Engineer: What surface does this 70-residue minibinder cover on the UPF0146 protein Ferp_0825 from Archaeoglobaceae?

The target sequence is: MTKFKALGEYIANNYSGKIVEVGVGSYYEVAEYLKRRGFEVVTIDISPRREETIKDDVLNPRVEIYEGASLIYAIRPPYEIQESIIKLAEKIGCDAIIVPLKSEVVEGGKLTTYRGVSFYVFRR

The starting binder is: MEELFEMFYVLLAQLIKYENHPKMFRNLKKKAQEVYDKIKDDPEFKKFVEEMSEEDKEIYNEGMALFLSN

Predicted structure:
Amino acid sequence: MTKFKALGEYIANNYSGKIVEVGVGSYYEVAEYLKRRGFEVVTIDISPRREETIKDDVLNPRVEIYEGASLIYAIRPPYEIQESIIKLAEKIGCDAIIVPLKSEVVEGGKLTTYRGVSFYVFRR
Amino acid sequence: MEELFEMFYVLLAQLIKYENHPKMFRNLKKKAQEVYDKIKDDPEFKKFVEEMSEEDKEIYNEGMALFLSN
């Protein structure tokens, strides 16, 4: 599961400070890369698999967790929570990045391709 | 076809994550079923599963158990 290394590189080149990953599941490679690059990284999941991951449901978020973030990103989130992620980023005043399933289109985002990885960027 | 194999794997991982969220679980299971019906008889799908890491296989097996349950 190393195919999202390019996403980590894109984030490191374009953002600074606090970065939040929603729906991290068991795939920490991107968050760990960003931590090694010196970012403050917060990982979020409705069902955390690590002690450092904060339990939160983005359909009903505890907004204070996300305050100060420069970016909220999610890797292959369920379709049903994508709008909630985007709205949360709007409320925080930061960008959002959604990496879709290959066949999904995420409306309102700018489709961006970086080193073979495609994702949607929502700017604030 | 490999994108459908990957899509199914991701949907299984999501079933695990949302197993205690009834509406999300039902929707994810329905979508997983639609993908599975397209790939279940593809011999390359069996190979895709066999080539998974041990960590990914555990997720796959756990998700399959939920997918196959009523």
């Amino acid at each position: 599961m190393t195919k999202f290394k390019a996403l980590g590189e894109y984030i490191a080149n374009n953002y600074s400070g606090k970065i939040v990953e929603v729906g991290v599941g068991s795939y920490y490679e991107v968050a760990e890369y960003l931590k090694r690059r010196g970012f403050e990284v917060v990982t979020i999941d409705i069902s955390p698999r690590r002690e450092e991951t904060i339990k939160d449901d983005v359909l009903n978020p505890r907004v204070e967790i996300y305050e100060g973030a420069s970016l909220i990103y999610a890797i292959r989130p369920p379709y049903e929570i994508q709008e909630s992620i985007i709205k949360l980023a709007e409320k925080i005043g930061c960008d959002a990045i959604i990496v879709p399933l290959k066949s999904e289109v995420v409306e309102g985002g700018k489709l961006t391709t970086y080193r073979g990885v495609s994702f949607y960027v929502f700017r604030r | 076809m490999e994108e459908l194999f990957e899509m199914f794997y991701v949907l299984l991982a999501q079933l695990i994550k949302y197993e205690n969220h009834p509406k999300m679980f039902r929707n994810l299971k329905k979508k997983a079923q639609e993908v599975y019906d397209k790939i279940k008889d593809d011999p390359e799908f069996k190979k895709f599963v066999e080539e998974m890491s041990e960590e990914d296989k555990e997720i796959y097996n756990e998700g399959m158990a939920l997918f196959l349950s009523n």

Analyst: Mostly loops, plus a short helical stretch. The target presents basic K3, R76 and K102, nonpolar I46, P78 and L101, and acidic D45 and E80, and the binder lies across them mainly with its first helix. Every structure and binding outcome here is computed, not measured. Each edit is made on the best design so far and compared with it.

Engineer: Should Q14H, in the binder's first helix, count as a gain in binding?

Analyst: Yes, it is predicted to gain binding. Glutamine hydrogen-bonds to the backbone of target R76 and rests against target P78. Histidine does both and also meets target P77, so a flat, polar ring probably fits the prolines better without giving up the bond. H14 is carried forward.

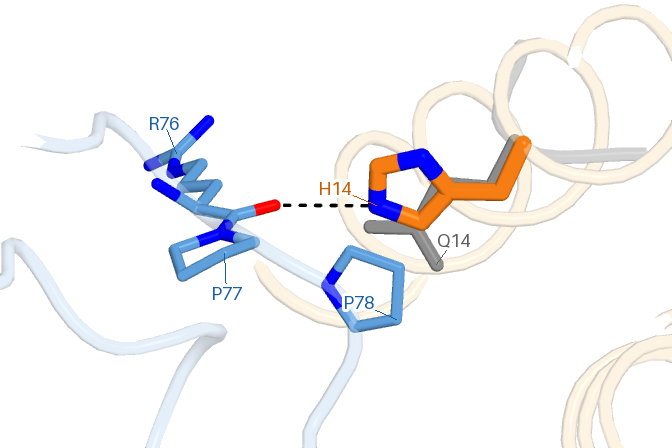
Q14H beside target R76, P77 and P78, with the old side chain gray, the new one orange and target residues blue. The close-ups each come from a single predicted structure, whose polar contacts are dashed; the text counts only contacts that most of the models share.

Engineer: How would you describe the impact of Y18R?

Analyst: Strongly negative, most likely. The tyrosine in the first helix lies against target I46 and P78, and with arginine the binder has no reliable predicted placement. A flexible, charged chain is plausibly a poor substitute for a ring on that nonpolar patch. Y18 stays.

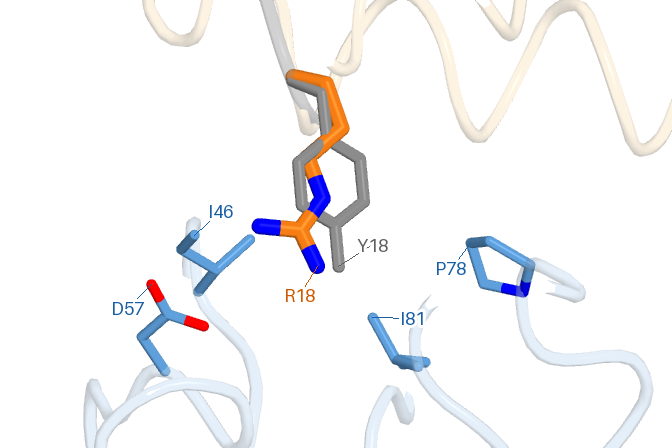
Y18R laid onto the earlier design's pose, near target I46, D57, P78 and I81.

Engineer: Does E6F make a better or a worse binder?

Analyst: A far worse one, by prediction. Near the start of the first helix, the glutamate forms salt bridges with target K3 and R76. Phenylalanine cannot pair with those charges, which may be why no dependable complex emerges. E6 is retained.

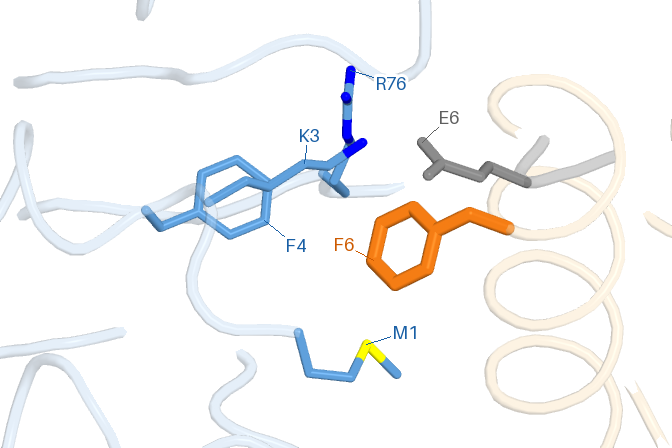
E6F near target M1, K3, F4 and R76.

Engineer: Do L4D and D56T together give a gain?

Analyst: No, predicted binding is about level. In the first helix, leucine's nonpolar contact with target K102 becomes an aspartate salt bridge. Position 56, in the fourth helix, makes no lasting target contact with either residue. An exposed salt bridge competes with water and may be worth little more than the contact it replaces. Neither edit is kept.

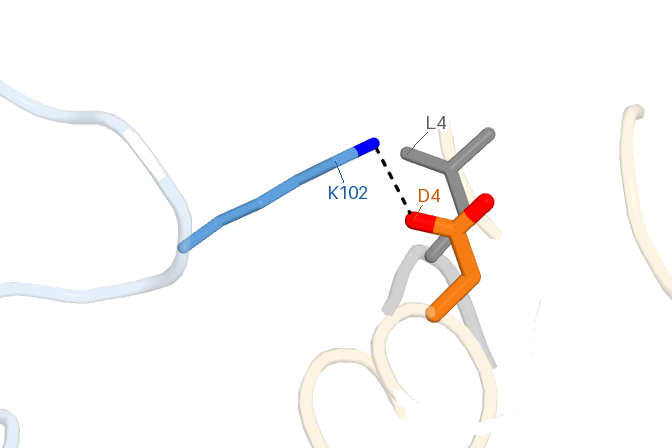
L4D beside target K102.

Engineer: What is the impact of H14Y with I16Q?

Analyst: Very negative, in the model. Binder Y14 touches target P78 and I81 but lacks histidine's bond to the R76 backbone, and binder Y18 comes off P78. In the same helix, Q16 hydrogen-bonds to target R49, which isoleucine only grazes. The lost backbone bond is a plausible cause, though the pair doesn't separate the edits. Both are dropped.

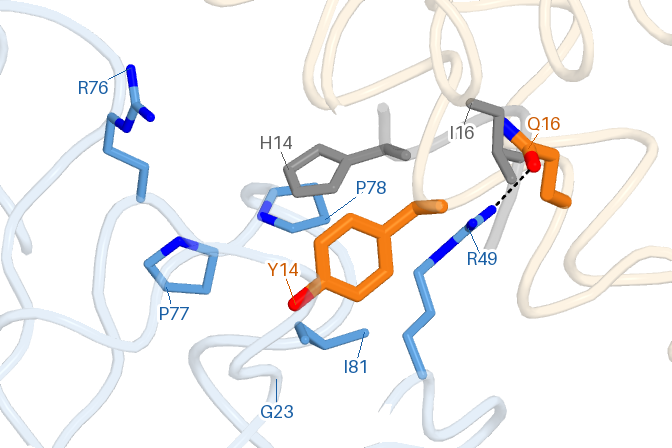
H14Y and I16Q among target G23, R49, R76, P77, P78 and I81.

Engineer: Is K31W better or worse?

Analyst: Worse, according to the prediction. This lysine in the second helix pairs with target E104, whereas tryptophan leans on target L101 and K102. Contacts shift elsewhere too, with binder L4 leaving target K102. The added nonpolar contact apparently fails to repay the lost charge pair and the rearrangement, so K31 remains.

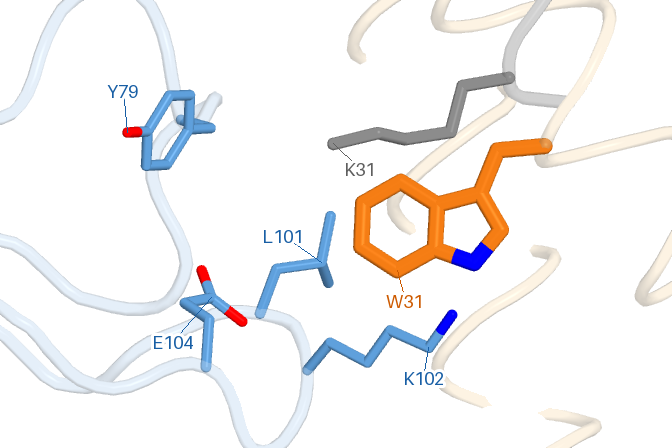
K31W near target Y79, L101, K102 and E104.

Engineer: Should H14L be considered a gain?

Analyst: No, it is predicted to lose heavily. Histidine's bond to the target R76 backbone and its fit against target P77 and P78 give way to an uncertain placement of the whole binder. Leucine could suit prolines, but its side chain cannot hydrogen-bond, which is probably the problem. H14 stays.

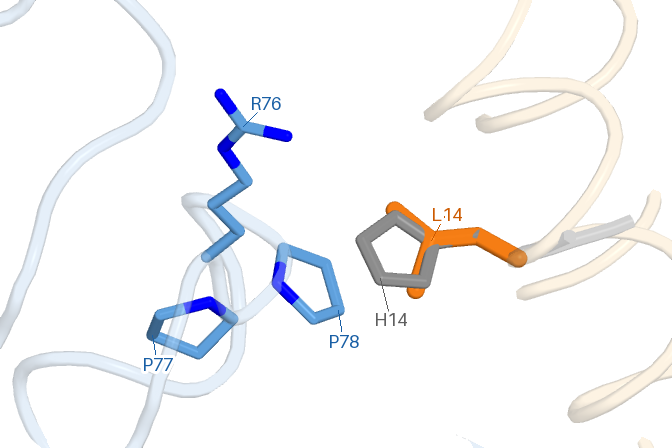
H14L beside target R76, P77 and P78.

Engineer: How would you describe the combined impact of E3I, E6L and Y9W?

Analyst: Severely negative, most likely, with no trustworthy pose. All three lie in the first helix. Beforehand, binder E3 only brushes target K102, Y9 has no persistent contact, and E6 bridges to target K3 and R76. Losing E6 would fit the E6F result, but the other edits may contribute. None is carried forward.

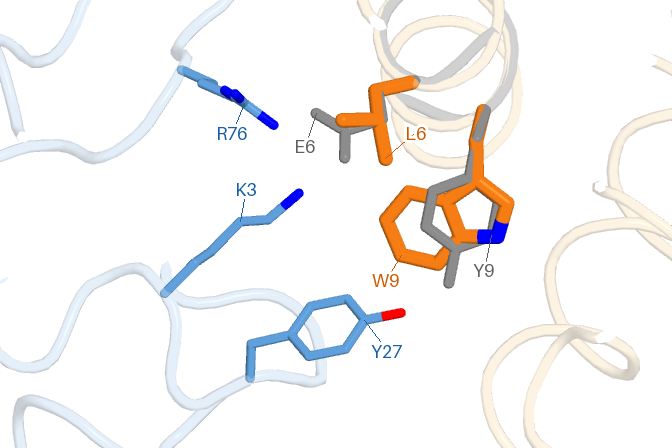
E6L and Y9W laid onto the earlier design's pose, near target K3, Y27 and R76.

Engineer: Does H14F make the binder better or worse?

Analyst: Much worse, as modelled. Phenylalanine still covers target P77 and P78, but the bond to the R76 backbone disappears, and binder V10 loses touch with target R76. Since glutamine and histidine make that bond while tyrosine, leucine and phenylalanine show no sign of it, I infer that it matters more than ring contact alone. H14 is retained.

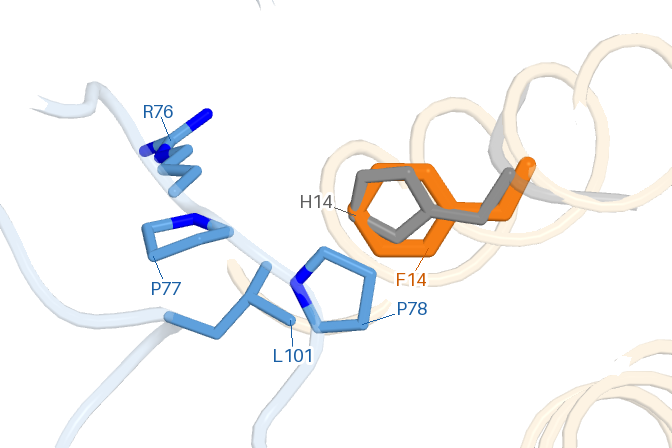
H14F with target R76, P77, P78 and L101.

Engineer: Is K17S a gain-of-binding variant?

Analyst: Yes, a gain is predicted. The lysine, in the first helix, forms a salt bridge with target D45 and a hydrogen bond to the target G23 backbone. Serine keeps only the bond from its own backbone to target S47. Contacts don't explain the improvement, though confining a long, charged chain may cost more than it returns. S17 joins the best design so far.

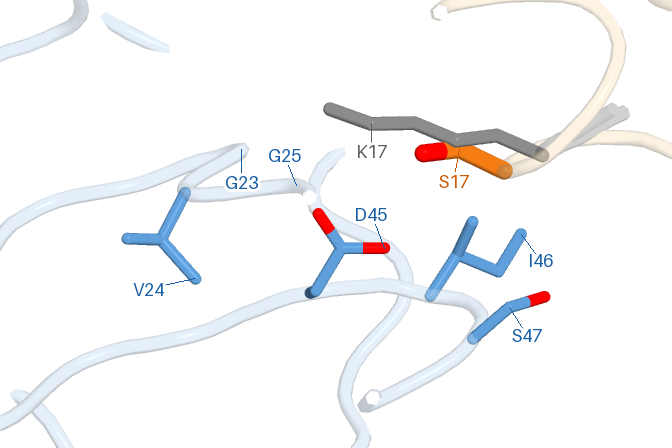
K17S near target G23, V24, G25, D45, I46 and S47.

Engineer: What impact does H21Y have?

Analyst: Negligible, most likely. From the loop after the first helix, histidine skims target I46, D57 and L59. Tyrosine settles against I46, but that seems too little to matter. The edit is not adopted here.

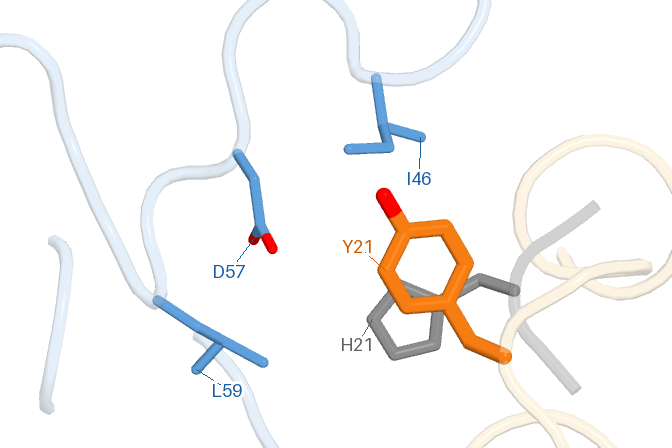
H21Y beside target I46, D57 and L59.

Engineer: Is E6R a better or a worse binder?

Analyst: A worse one, the prediction says. The salt bridges to target K3 and R76 vanish, and arginine makes only glancing contact with target M1 and R76. It puts a positive charge beside a positive patch. With the nonpolar replacements also faring badly, this suggests that the acid itself is needed, and E6 stays.

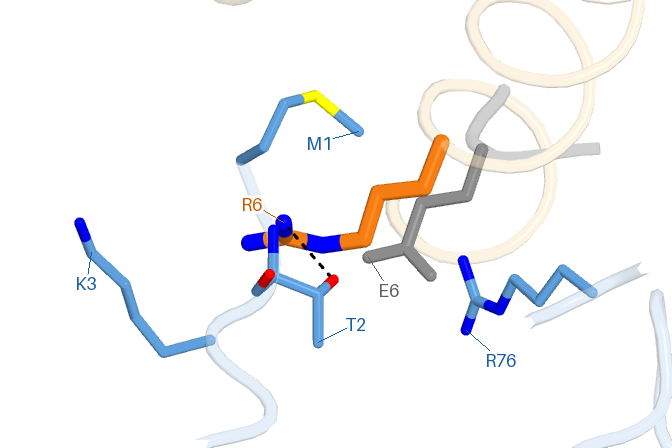
E6R near target M1, T2, K3 and R76.

Engineer: Does I16L gain binding?

Analyst: No, the predicted effect is neutral. Both side chains only brush target S47 and R49, so a change of branching at the interface's edge probably matters little. Elsewhere, binder M7 gains contact with target K102 while binder Y18 loses target P78. The edit is left out.

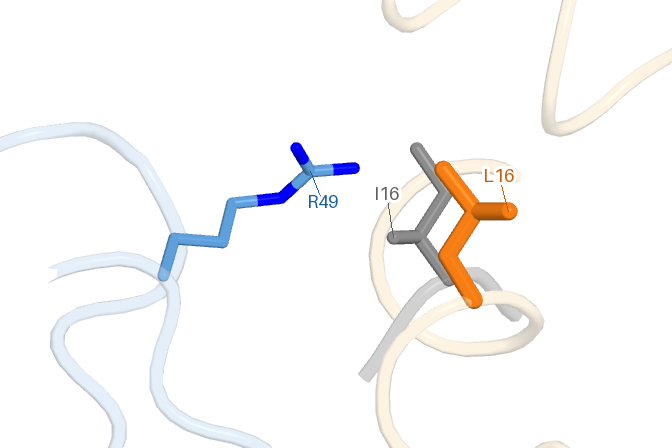
I16L beside target R49.

Engineer: How would you describe M7E together with H21Y?

Analyst: Positive, most likely. In the first helix, glutamate keeps methionine's contact with target L101 and adds a hydrogen bond to the target K102 backbone. Binder Y21 now lies against target I46 and L59 and hydrogen-bonds to target D57, all of which histidine merely skims. H21Y alone is neutral on this same background, so M7E appears to make the difference, either directly or by helping the tyrosine settle. Both are carried forward.

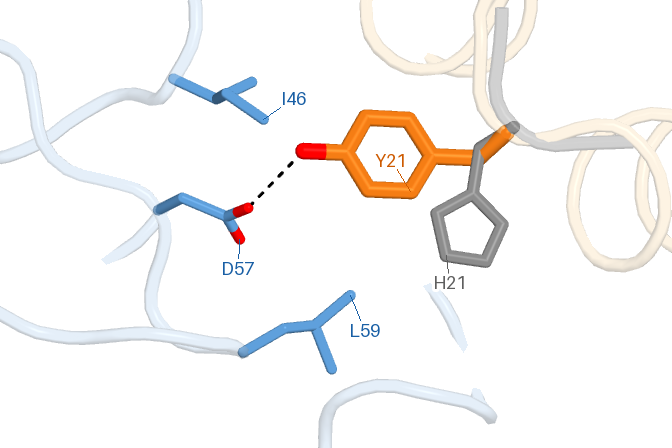
H21Y near target I46, D57 and L59, with the old binder laid onto the new pose.

Engineer: Do L15M, I16V and L28I make a better or a worse binder?

Analyst: A better one, by prediction. In the first helix, position 15 stays clear of the target and position 16 still grazes target R49. In the second, position 28 trades a faint touch on target P78 for one on E80. Elsewhere, binder Y9 gains a hydrogen bond to target S26, binder Y18 reaches target I81, and binder K31 switches from target E104 to E80. The helices may sit a little differently, but no single edit can be credited. All three are kept.

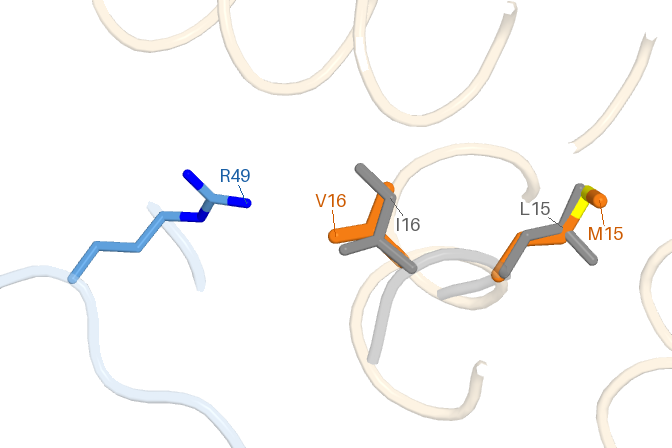
I16V and L15M, with target R49.

Engineer: Should E2R count as a gain?

Analyst: No, modelled binding is about the same. Neither residue at this end of the first helix engages the target, which probably explains why reversing the charge is tolerated. Binder Y9 loses its bond to target S26 without evident cost. E2 remains.

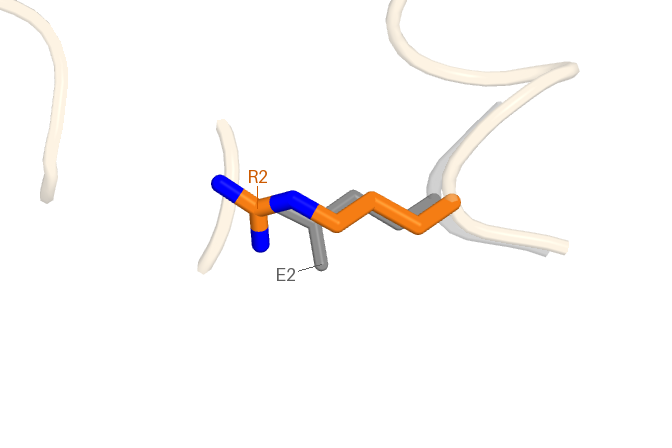
E2R, with no target residue close enough to be drawn.

Engineer: What is the impact of Y18T?

Analyst: Sharply negative, most likely. Tyrosine spans target I46, P78 and I81, while threonine holds none of them. Binder Y21 also loses target D57 and L59. Given the arginine result, the position seems to need a broad ring, which may also support its neighbor. Y18 stays.

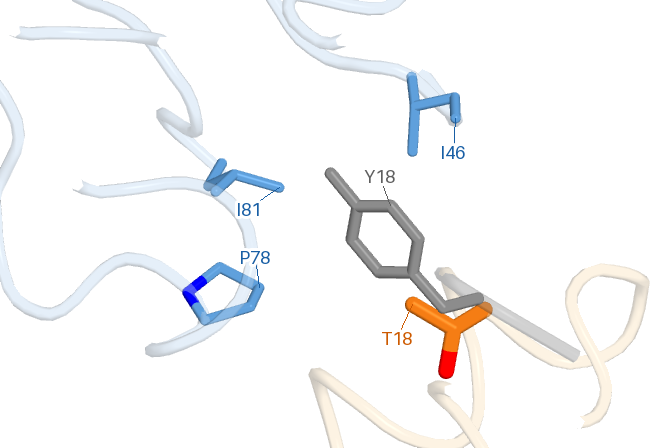
Y18T with target I46, P78 and I81.

Engineer: Is D42N better or worse?

Analyst: Neither; it is predicted to stay comparable. This binder loop position has no sustained target contact as aspartate or asparagine, so removing the charge probably changes little at the interface. It is not carried forward.

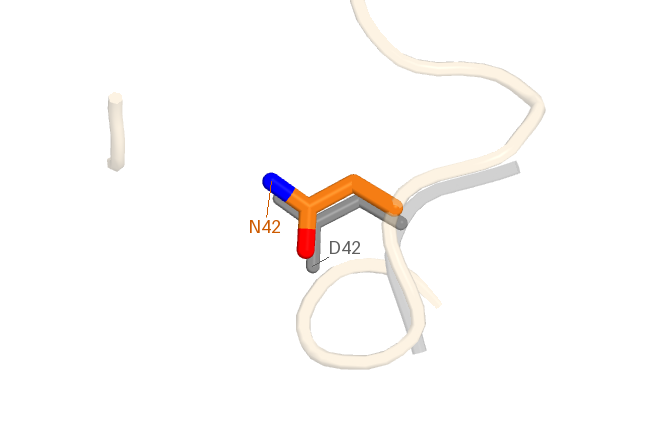
D42N, with no target residue near enough to be drawn.

Engineer: Which design is best overall?

Analyst: The one carrying M7E, Q14H, L15M, I16V, K17S, H21Y and L28I. It is predicted to bind far better than the start, with a confidently modelled interface.

Its sequence is: MEELFEEFYVLLAHMVSYENYPKMFRNIKKKAQEVYDKIKDDPEFKKFVEEMSEEDKEIYNEGMALFLSN

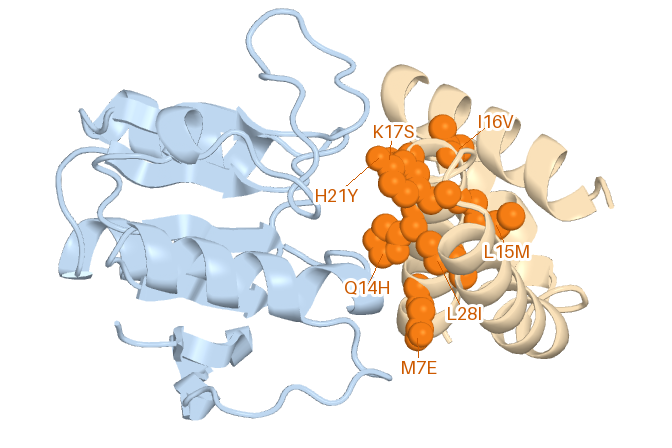
The whole final complex, with the target pale blue, the binder pale orange and side chains that differ from the start as orange spheres.

Engineer: What does this target want from a binder?

Analyst: The predictions favor three anchors on the first helix: an acid at position 6 for target K3 and R76, histidine at 14 to bond to the target R76 backbone beside its prolines, and tyrosine at 18 across target I46, P78 and I81.

Around these, they favor a small serine over lysine at 17, and glutamate at 7 combined with tyrosine at 21. In the final complex, binder E7 touches target L101 and bonds to S103, while binder Y21 engages target I46, L59 and D57. Binder V10 and L11 also cover target L101, and binder E3, K31, E55 and E62 pair with target K102, E80, R50 and R49 respectively, though most of these supporting contacts are not tested individually.

The predictions argue against nonpolar or positive residues at 6, side chains at 14 that give up the backbone bond, short or charged replacements at 18, and tryptophan at 31. Binder positions 2 and 42 tolerate the changes tried, and an added contact alone is no assurance of better predicted binding.